# Minibinder variants against a Nostocales GxxExxY protein

The target is a GxxExxY protein from Nostocales.

Target sequence: MNHEEAKETKEEERRMRRFSDEVERLAYGVIGAAIEVHRVLGAGFLERVYHQALATEFRLRGIPHKSKHLVAVNYKGYPIGEGELDFLVGDSF

Starting minibinder: MSKFKLKIFLEETGNRLKLEAPREFAGLLKKIAKILKEEFPNAEVYLEEDEENNIVRLEMYYPDEEEEEQ

The two are predicted to dock like this:
């Protein structure tokens, strides 16, 4: 090990920190949006109402998302069809 | 370059929030679970790691009485 390892380690720590901060901010934003929707609407509406409200809140907050995204469903490692999630948030491309 | 993907599932009545992410983000979902428990003390919050599918799952059930009612 040499003295220049400390500089490289600090750069790696900064990169990991920026990534973690961005992911954390995105996740907290999603949770904040979900909490706000629940605060405003309360319980008792059909899922479609909550889906549209959450989509609207994501747009108001500038949270990039995909609605009604299809994902593979596996049973014991075998694909058996597709499930639909309400939202996908994050870098998937 | 990011591999973070947060899958969000809503339940029929809006009483449940379910999140799934890759297992490497278990620490993040744990922090989120703590925030949710502090925000909704009467809510049920579950955190589970699924090693076989390499995901971490967080489920929260909102209490029905929380809204603006008295």
């Amino acid at each position: 090990m040499n003295h220049e390892e400390a500089k490289e380690t600090k750069e790696e720590e900064r990169r990991m920190r920026r990534f973690s901060d961005e992911v954390e901010r995105l996740a907290y934003g999603v949770i904040g949006a979900a909490i706000e929707v629940h605060r405003v609407l309360g319980a008792g509406f059909l899922e479609r109402v909550y889906h549209q409200a959450l989509a609207t809140e994501f747009r108001l907050r500038g949270i990039p998302h995909k609605s009604k995204h299809l994902v593979a469903v596996n049973y014991k490692g075998y694909p058996i069809g597709e499930g639909e999630l309400d939202f996908l948030v994050g870098d998937s491309f | 370059m990011s591999k973070f993907k947060l899958k969000i599932f809503l339940e029929e009545t809006g009483n449940r929030l379910k999140l799934e992410a890759p297992r490497e983000f278990a620490g993040l979902l744990k922090k989120i679970a703590k925030i949710l428990k502090e925000e909704f003390p009467n809510a049920e919050v579950y955190l589970e790691e699924d090693e076989e599918n390499n995901i971490v799952r967080l489920e929260m059930y909102y209490p029905d009485e929380e809204e603006e009612e008295q």

All structures and binding changes here come from computational prediction, and none was measured.

## 1. I32M + F40L

I32M + F40L gave a predicted gain and became the parent. In the binder's helix, Met32 kept the contact with target Ile31 and exchanged target Tyr28 for Ala27, while Leu40 met target Ile35 as the phenylalanine had. Binder Glu39 also gained a backbone hydrogen bond to target Arg39. The flexible methionine may have settled the helix more closely, though either mutation could have been responsible.

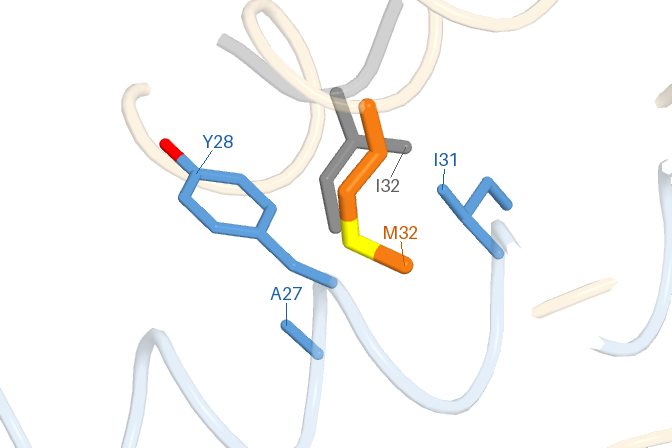
I32M beside target Ala27, Tyr28 and Ile31, with the old side chain gray, the new one orange and target residues blue. Throughout, dashed lines are the polar contacts of just the one model drawn; the text counts only contacts that most of the models share.

## 2. E12A + N15D + K31R + L36A

Predicted affinity was essentially unchanged by E12A + N15D + K31R + L36A, and the parent stayed. Binder Arg31 preserved the salt bridge to target Glu24 and added a hydrogen bond to target Tyr28, whereas Ala36 no longer reached target Ile35. These effects may have canceled. Ala12 kept its main-chain hydrogen bond to target Glu47, which needs no particular side chain.

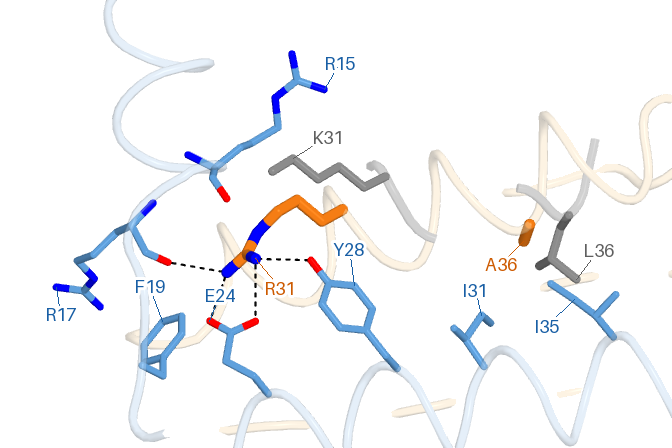
K31R and L36A near target Glu24, Tyr28, Ile31 and Ile35.

## 3. N15L + K31R + E39V

N15L + K31R + E39V produced a large predicted loss. Binder Leu15 found target Ala34, His38 and Tyr50, but Val39 gave up the salt bridge and hydrogen bond to target Arg39. The binder shifted, rearranging the backbone pairing between its first strand and the target's. Since Arg31 had been tolerated before, the other two mutations were likelier causes.

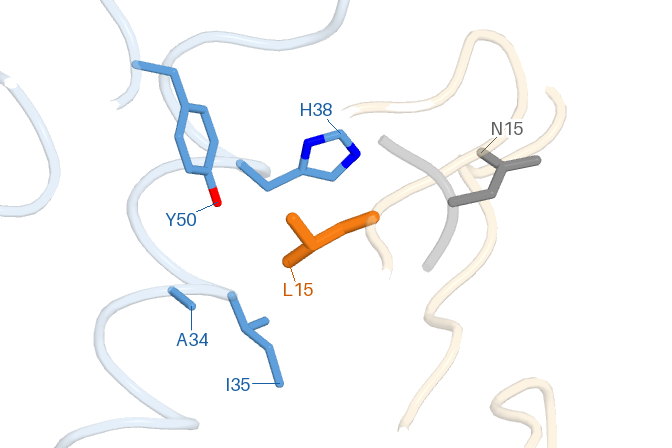
N15L near target Ala34, His38 and Tyr50, with the old binder superposed on the new pose.

## 4. K5Q + K7H + T13G

K5Q + K7H + T13G was expected to enhance affinity and was carried forward. On the binder's first strand, Gln5 kept target Leu88 and added Asp91, and His7 stayed against target Leu85. Gly13 only grazed the target, like the threonine before it. Removing two lysine charges beside leucines may have helped, but the contacts changed too little to say.

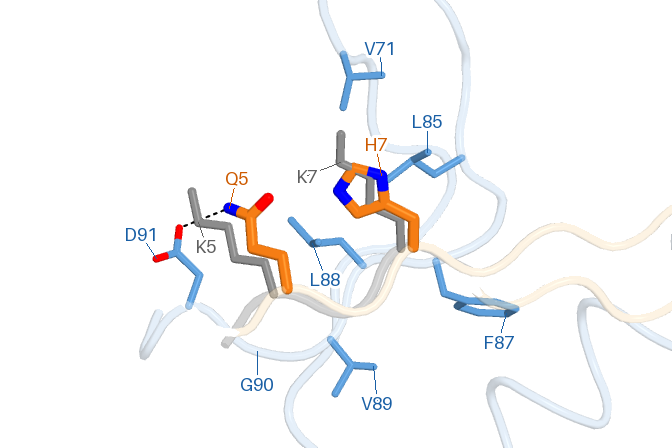
K5Q and K7H alongside target Leu85, Leu88 and Asp91.

## 5. G14S + I35M + L36I + Y62K

A predicted loss followed G14S + I35M + L36I + Y62K. Binder Ser14 gained a hydrogen bond to target Tyr50, but binder Leu10 lost its contact with that ring. Met35 kept the same partners, Ile36 let go of target Ile35, and Lys62 retained target His38 without Gly42. The new polar bond apparently did not repay the thinner packing.

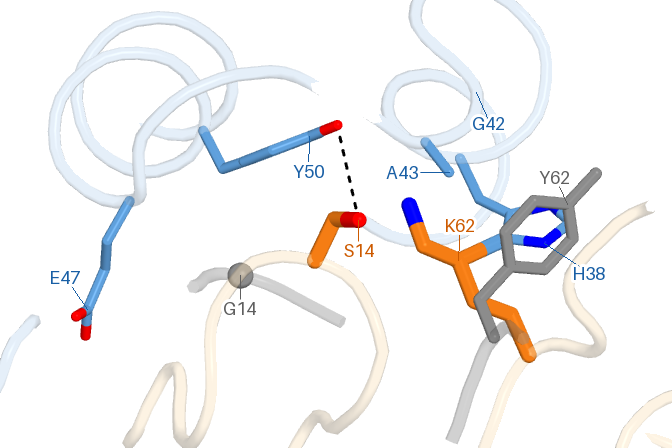
Y62K and G14S around target His38, Gly42 and Tyr50.

## 6. F4M + M32L

The pair F4M + M32L was expected to reduce affinity sharply. The contacts did not explain this: binder Met4 added target Phe19, Leu32 added target Tyr28, and both kept their earlier partners. A rigid ring may suit the hydrophobic patch at target Val23 better than a flexible chain, although the two mutations were not separated.

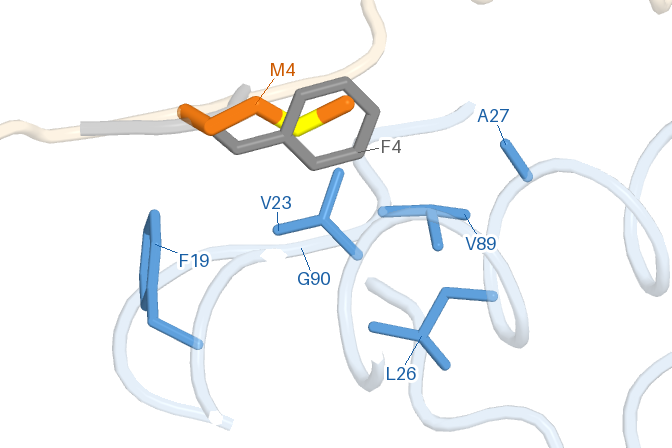
F4M near target Phe19, Val23 and Leu26.

## 7. L17F + F25Q

With L17F + F25Q came a predicted loss. Binder Phe17 sat more firmly against target Ala34, but polar Gln25 only brushed target Val23, which the phenylalanine had covered. Uncovering that nonpolar surface plausibly cost more than the new ring supplied.

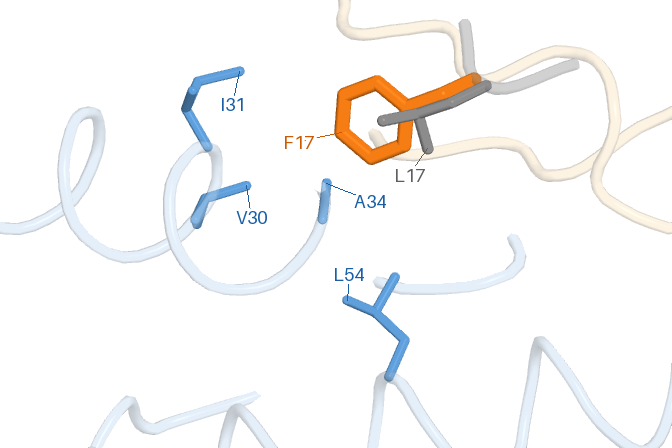
L17F beside target Val30, Ile31, Ala34 and Leu54.

## 8. L6V + E39W

L6V + E39W brought a large predicted loss. Binder Val6 maintained the backbone pairing with target Val89 but seemed too short to pack against it or Val30. Trp39 still touched target Ile35 but lost both polar links to target Arg39. Either deficit could have mattered.

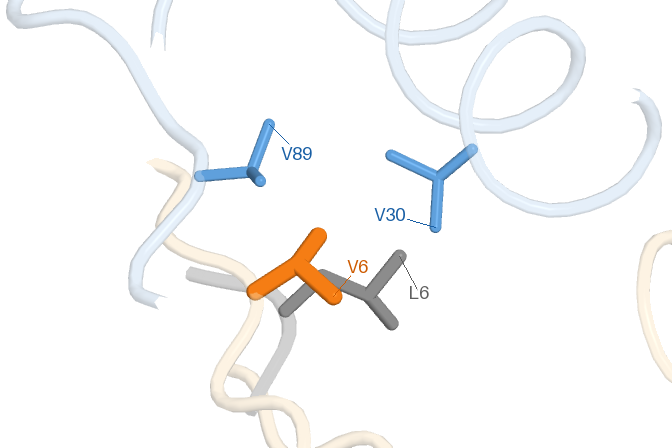
L6V opposite target Val30 and Val89.

## 9. L10G + E39S

Affinity was expected to fall steeply with L10G + E39S. Binder Leu10 had nestled among target Glu47, Tyr50, His51 and Asp86, with a backbone hydrogen bond to Asp86. Glycine left that site nearly empty and probably loosened the strand. Ser39, short and uncharged, again gave up target Arg39.

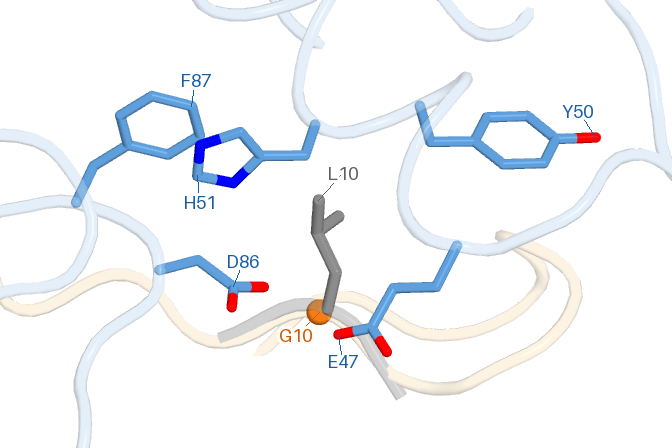
L10G among target Glu47, Tyr50, His51 and Asp86.

## 10. L6M + L17A

For L6M + L17A, the predicted loss was large. Binder Met6 extended to target Leu26 and Ala27 without losing a partner, while Ala17 gave up only a glancing touch on target Ala34. Interface contacts offered little explanation; perhaps methionine fitted less well, or trimming Leu17 weakened the binder's own core.

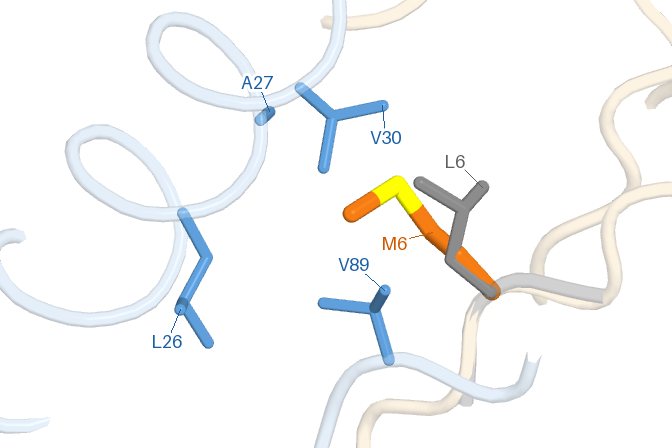
L6M near target Leu26, Ala27, Val30 and Val89.

## 11. F4Y + G13K + L28F

F4Y + G13K + L28F led to a large predicted loss. The binder could not be placed reliably, so its new contacts were unknown. In the parent, Phe4 had rested on target Val23, and Leu28 on target Glu24, Ala27 and Tyr28. Added bulk at either site might have interfered, as might replacing the flexible Gly13.

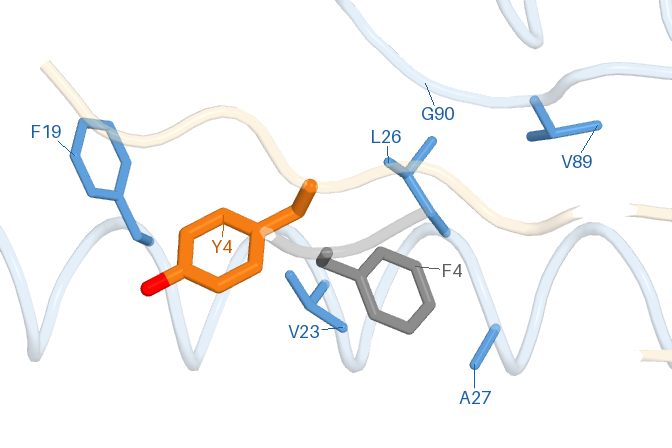
F4Y near target Phe19, Val23 and Leu26.

## 12. E11L + L19I + G27E + Y61I

The variant E11L + L19I + G27E + Y61I showed a predicted gain and became the parent. Binder Leu11 only skimmed target Glu47, Ile19 lay lightly against target Val30 and Ile31, and Glu27 and Ile61 made no lasting contact. Binder Phe4 did pick up target Leu26, but so had it in variants that lost. The benefit may have been indirect, from removing an acid near target Glu47 or from residues better suited to the binder's helix and strands.

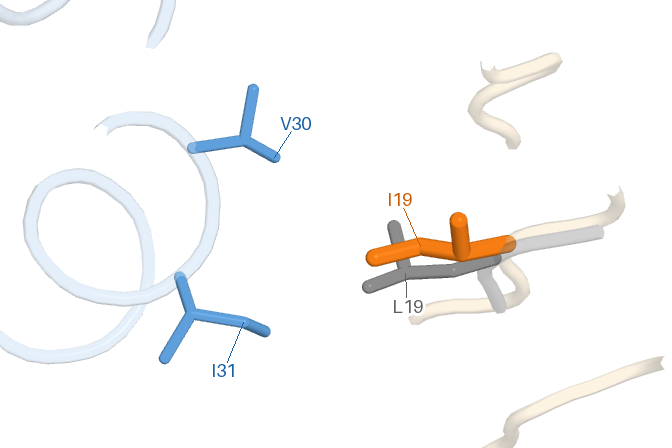
L19I beside target Val30 and Ile31.

## 13. M1N + R16T + P22R

M1N + R16T + P22R was expected to reduce affinity greatly. No dependable binding mode emerged, although none of these binder positions had held the target in the parent. An effect on the binder's fold, perhaps from losing the constraint of Pro22, was one possibility.

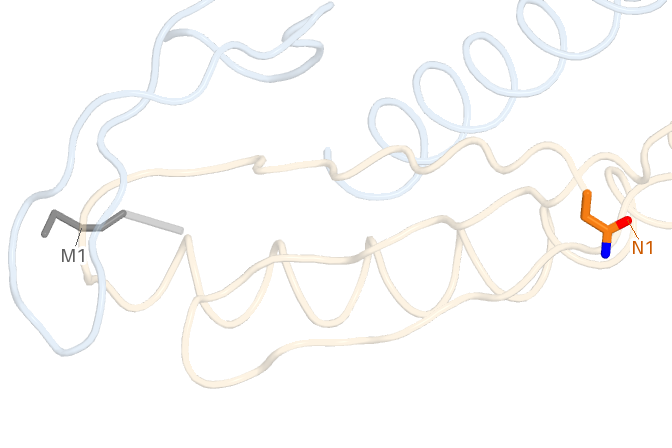
M1N, with the variant superposed on the parent's pose and no target residue near enough to draw.

## 14. L6Y + L10N + M32F + L36Y

A large predicted loss accompanied L6Y + L10N + M32F + L36Y. Binder Asn10 hydrogen-bonded to the backbone of target Glu47 but abandoned target Tyr50 and His51. Tyr6 spread to target Leu26 and Ala27, Phe32 kept the same partners, and Tyr36 bonded to target His38. Meanwhile binder Ile8 lost target Val30, and binder Ile35 lost target Ile31, suggesting that the rings displaced neighboring packing.

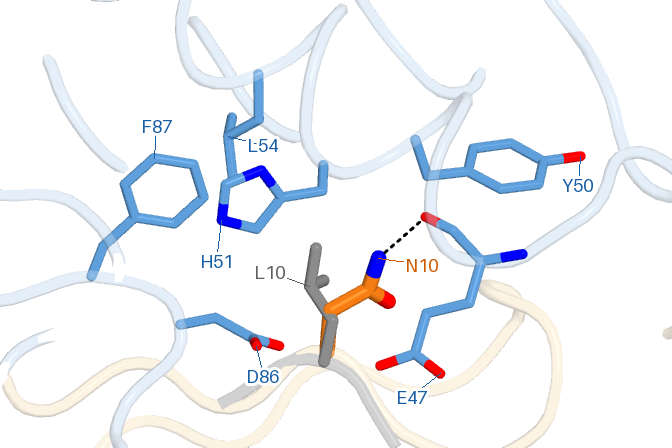
L10N among target Glu47, Tyr50, His51 and Asp86.

## 15. Y62V + E68L

Y62V + E68L made no appreciable difference to predicted affinity, and the parent was retained. Binder Val62 still met target His38, so an aromatic ring seemed unnecessary there. Position 68, in the binder's tail, made no stable contact with either side chain.

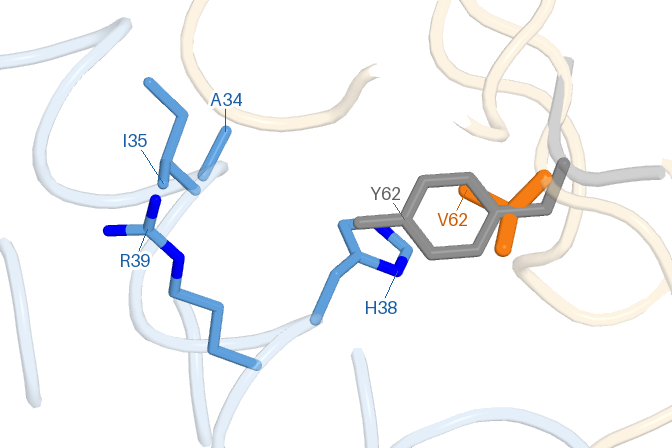
Y62V next to target His38.

## 16. L6F + F9Y + I19L + L36T

L6F + F9Y + I19L + L36T was expected to weaken binding substantially. Binder Phe6 added target Ala27, but Ile8 again lost target Val30, as it had beside Tyr6, hinting at crowding. Thr36 kept only a faint hold on target Ile31 and Ile35. Tyr9 remained on target Leu85, and Leu19 stayed peripheral.

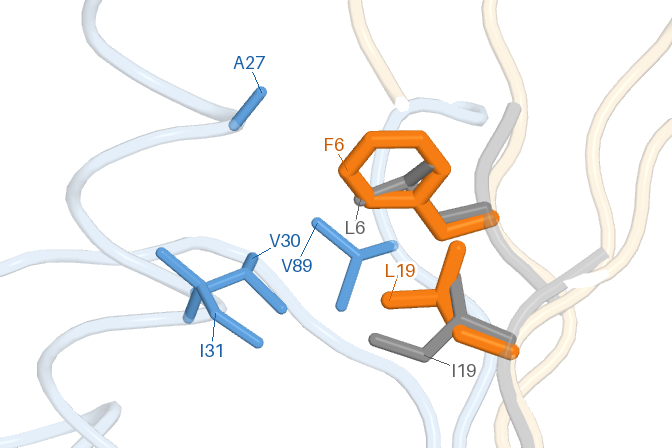
L6F and I19L near target Ala27, Val30, Ile31 and Val89.

## 17. L17M + F25D

The outcome of L17M + F25D was a predicted loss. Binder Met17 reached target Ala34, while charged Asp25 left target Val23 altogether. As in variant 7, improved contact at position 17 apparently did not offset a polar residue at 25.

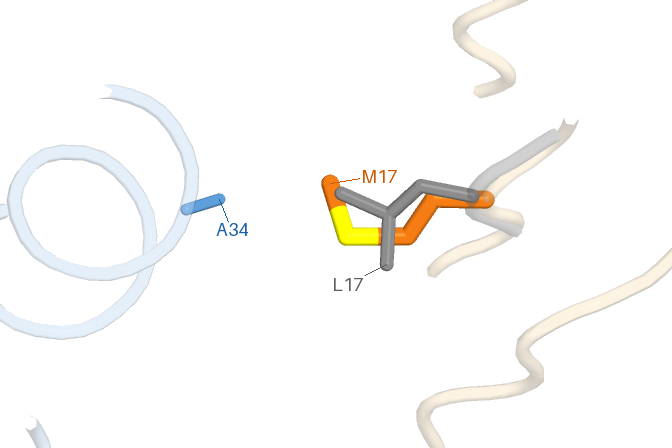
L17M beside target Ala34.

## What the target wants

The best design was variant 12, which also carried the mutations of variants 1 and 4. It showed a large predicted gain over the start, with a confidently modelled interface.

Final sequence: MSKFQLHIFLLEGGNRLKIEAPREFAELLKKMAKILKEELPNAEVYLEEDEENNIVRLEMIYPDEEEEEQ

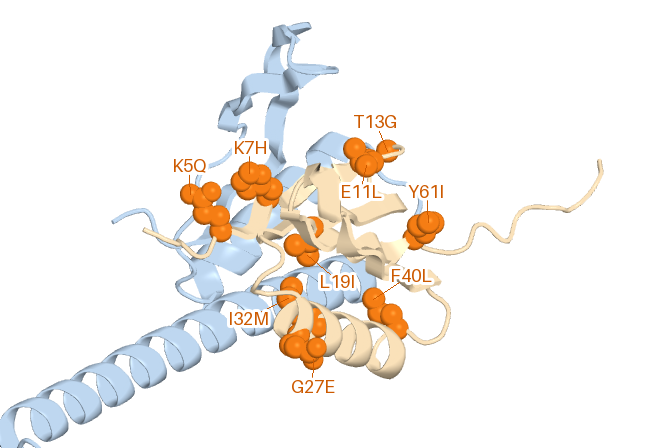
The final complex, with the target pale blue, the binder pale orange and side chains that differ from the start as orange spheres.

The predictions favored a binder strand pairing with the target's, anchored by hydrophobic side chains: Phe4 against target Val23 and Leu26, Leu6 against Val30, Ile8 against Val30, Phe58, Phe87 and Val89, and Leu10 against Tyr50 and His51. Every variant replacing binder Phe4, Leu6 or Leu10 showed a large predicted loss, and Ile8 was never varied. Uncharged Gln5 and His7 appeared to suit the strand's other face.

Along the binder's helix, the favored pattern was nonpolar Leu28, Met32, Ile35 and Leu36, with Leu40 just beyond, covering the target from Ala27 to Ile35. Salt bridges flanked it: lysine or arginine at binder position 31 for target Glu24, and binder Glu39 for target Arg39. Binder position 62 accepted tyrosine or valine.

The predictions argued against resizing Leu6, making binder positions 10 or 25 polar, removing the charge of Glu39, or trading nonpolar packing for a new hydrogen bond. Because every variant combined mutations, these preferences remained inferences.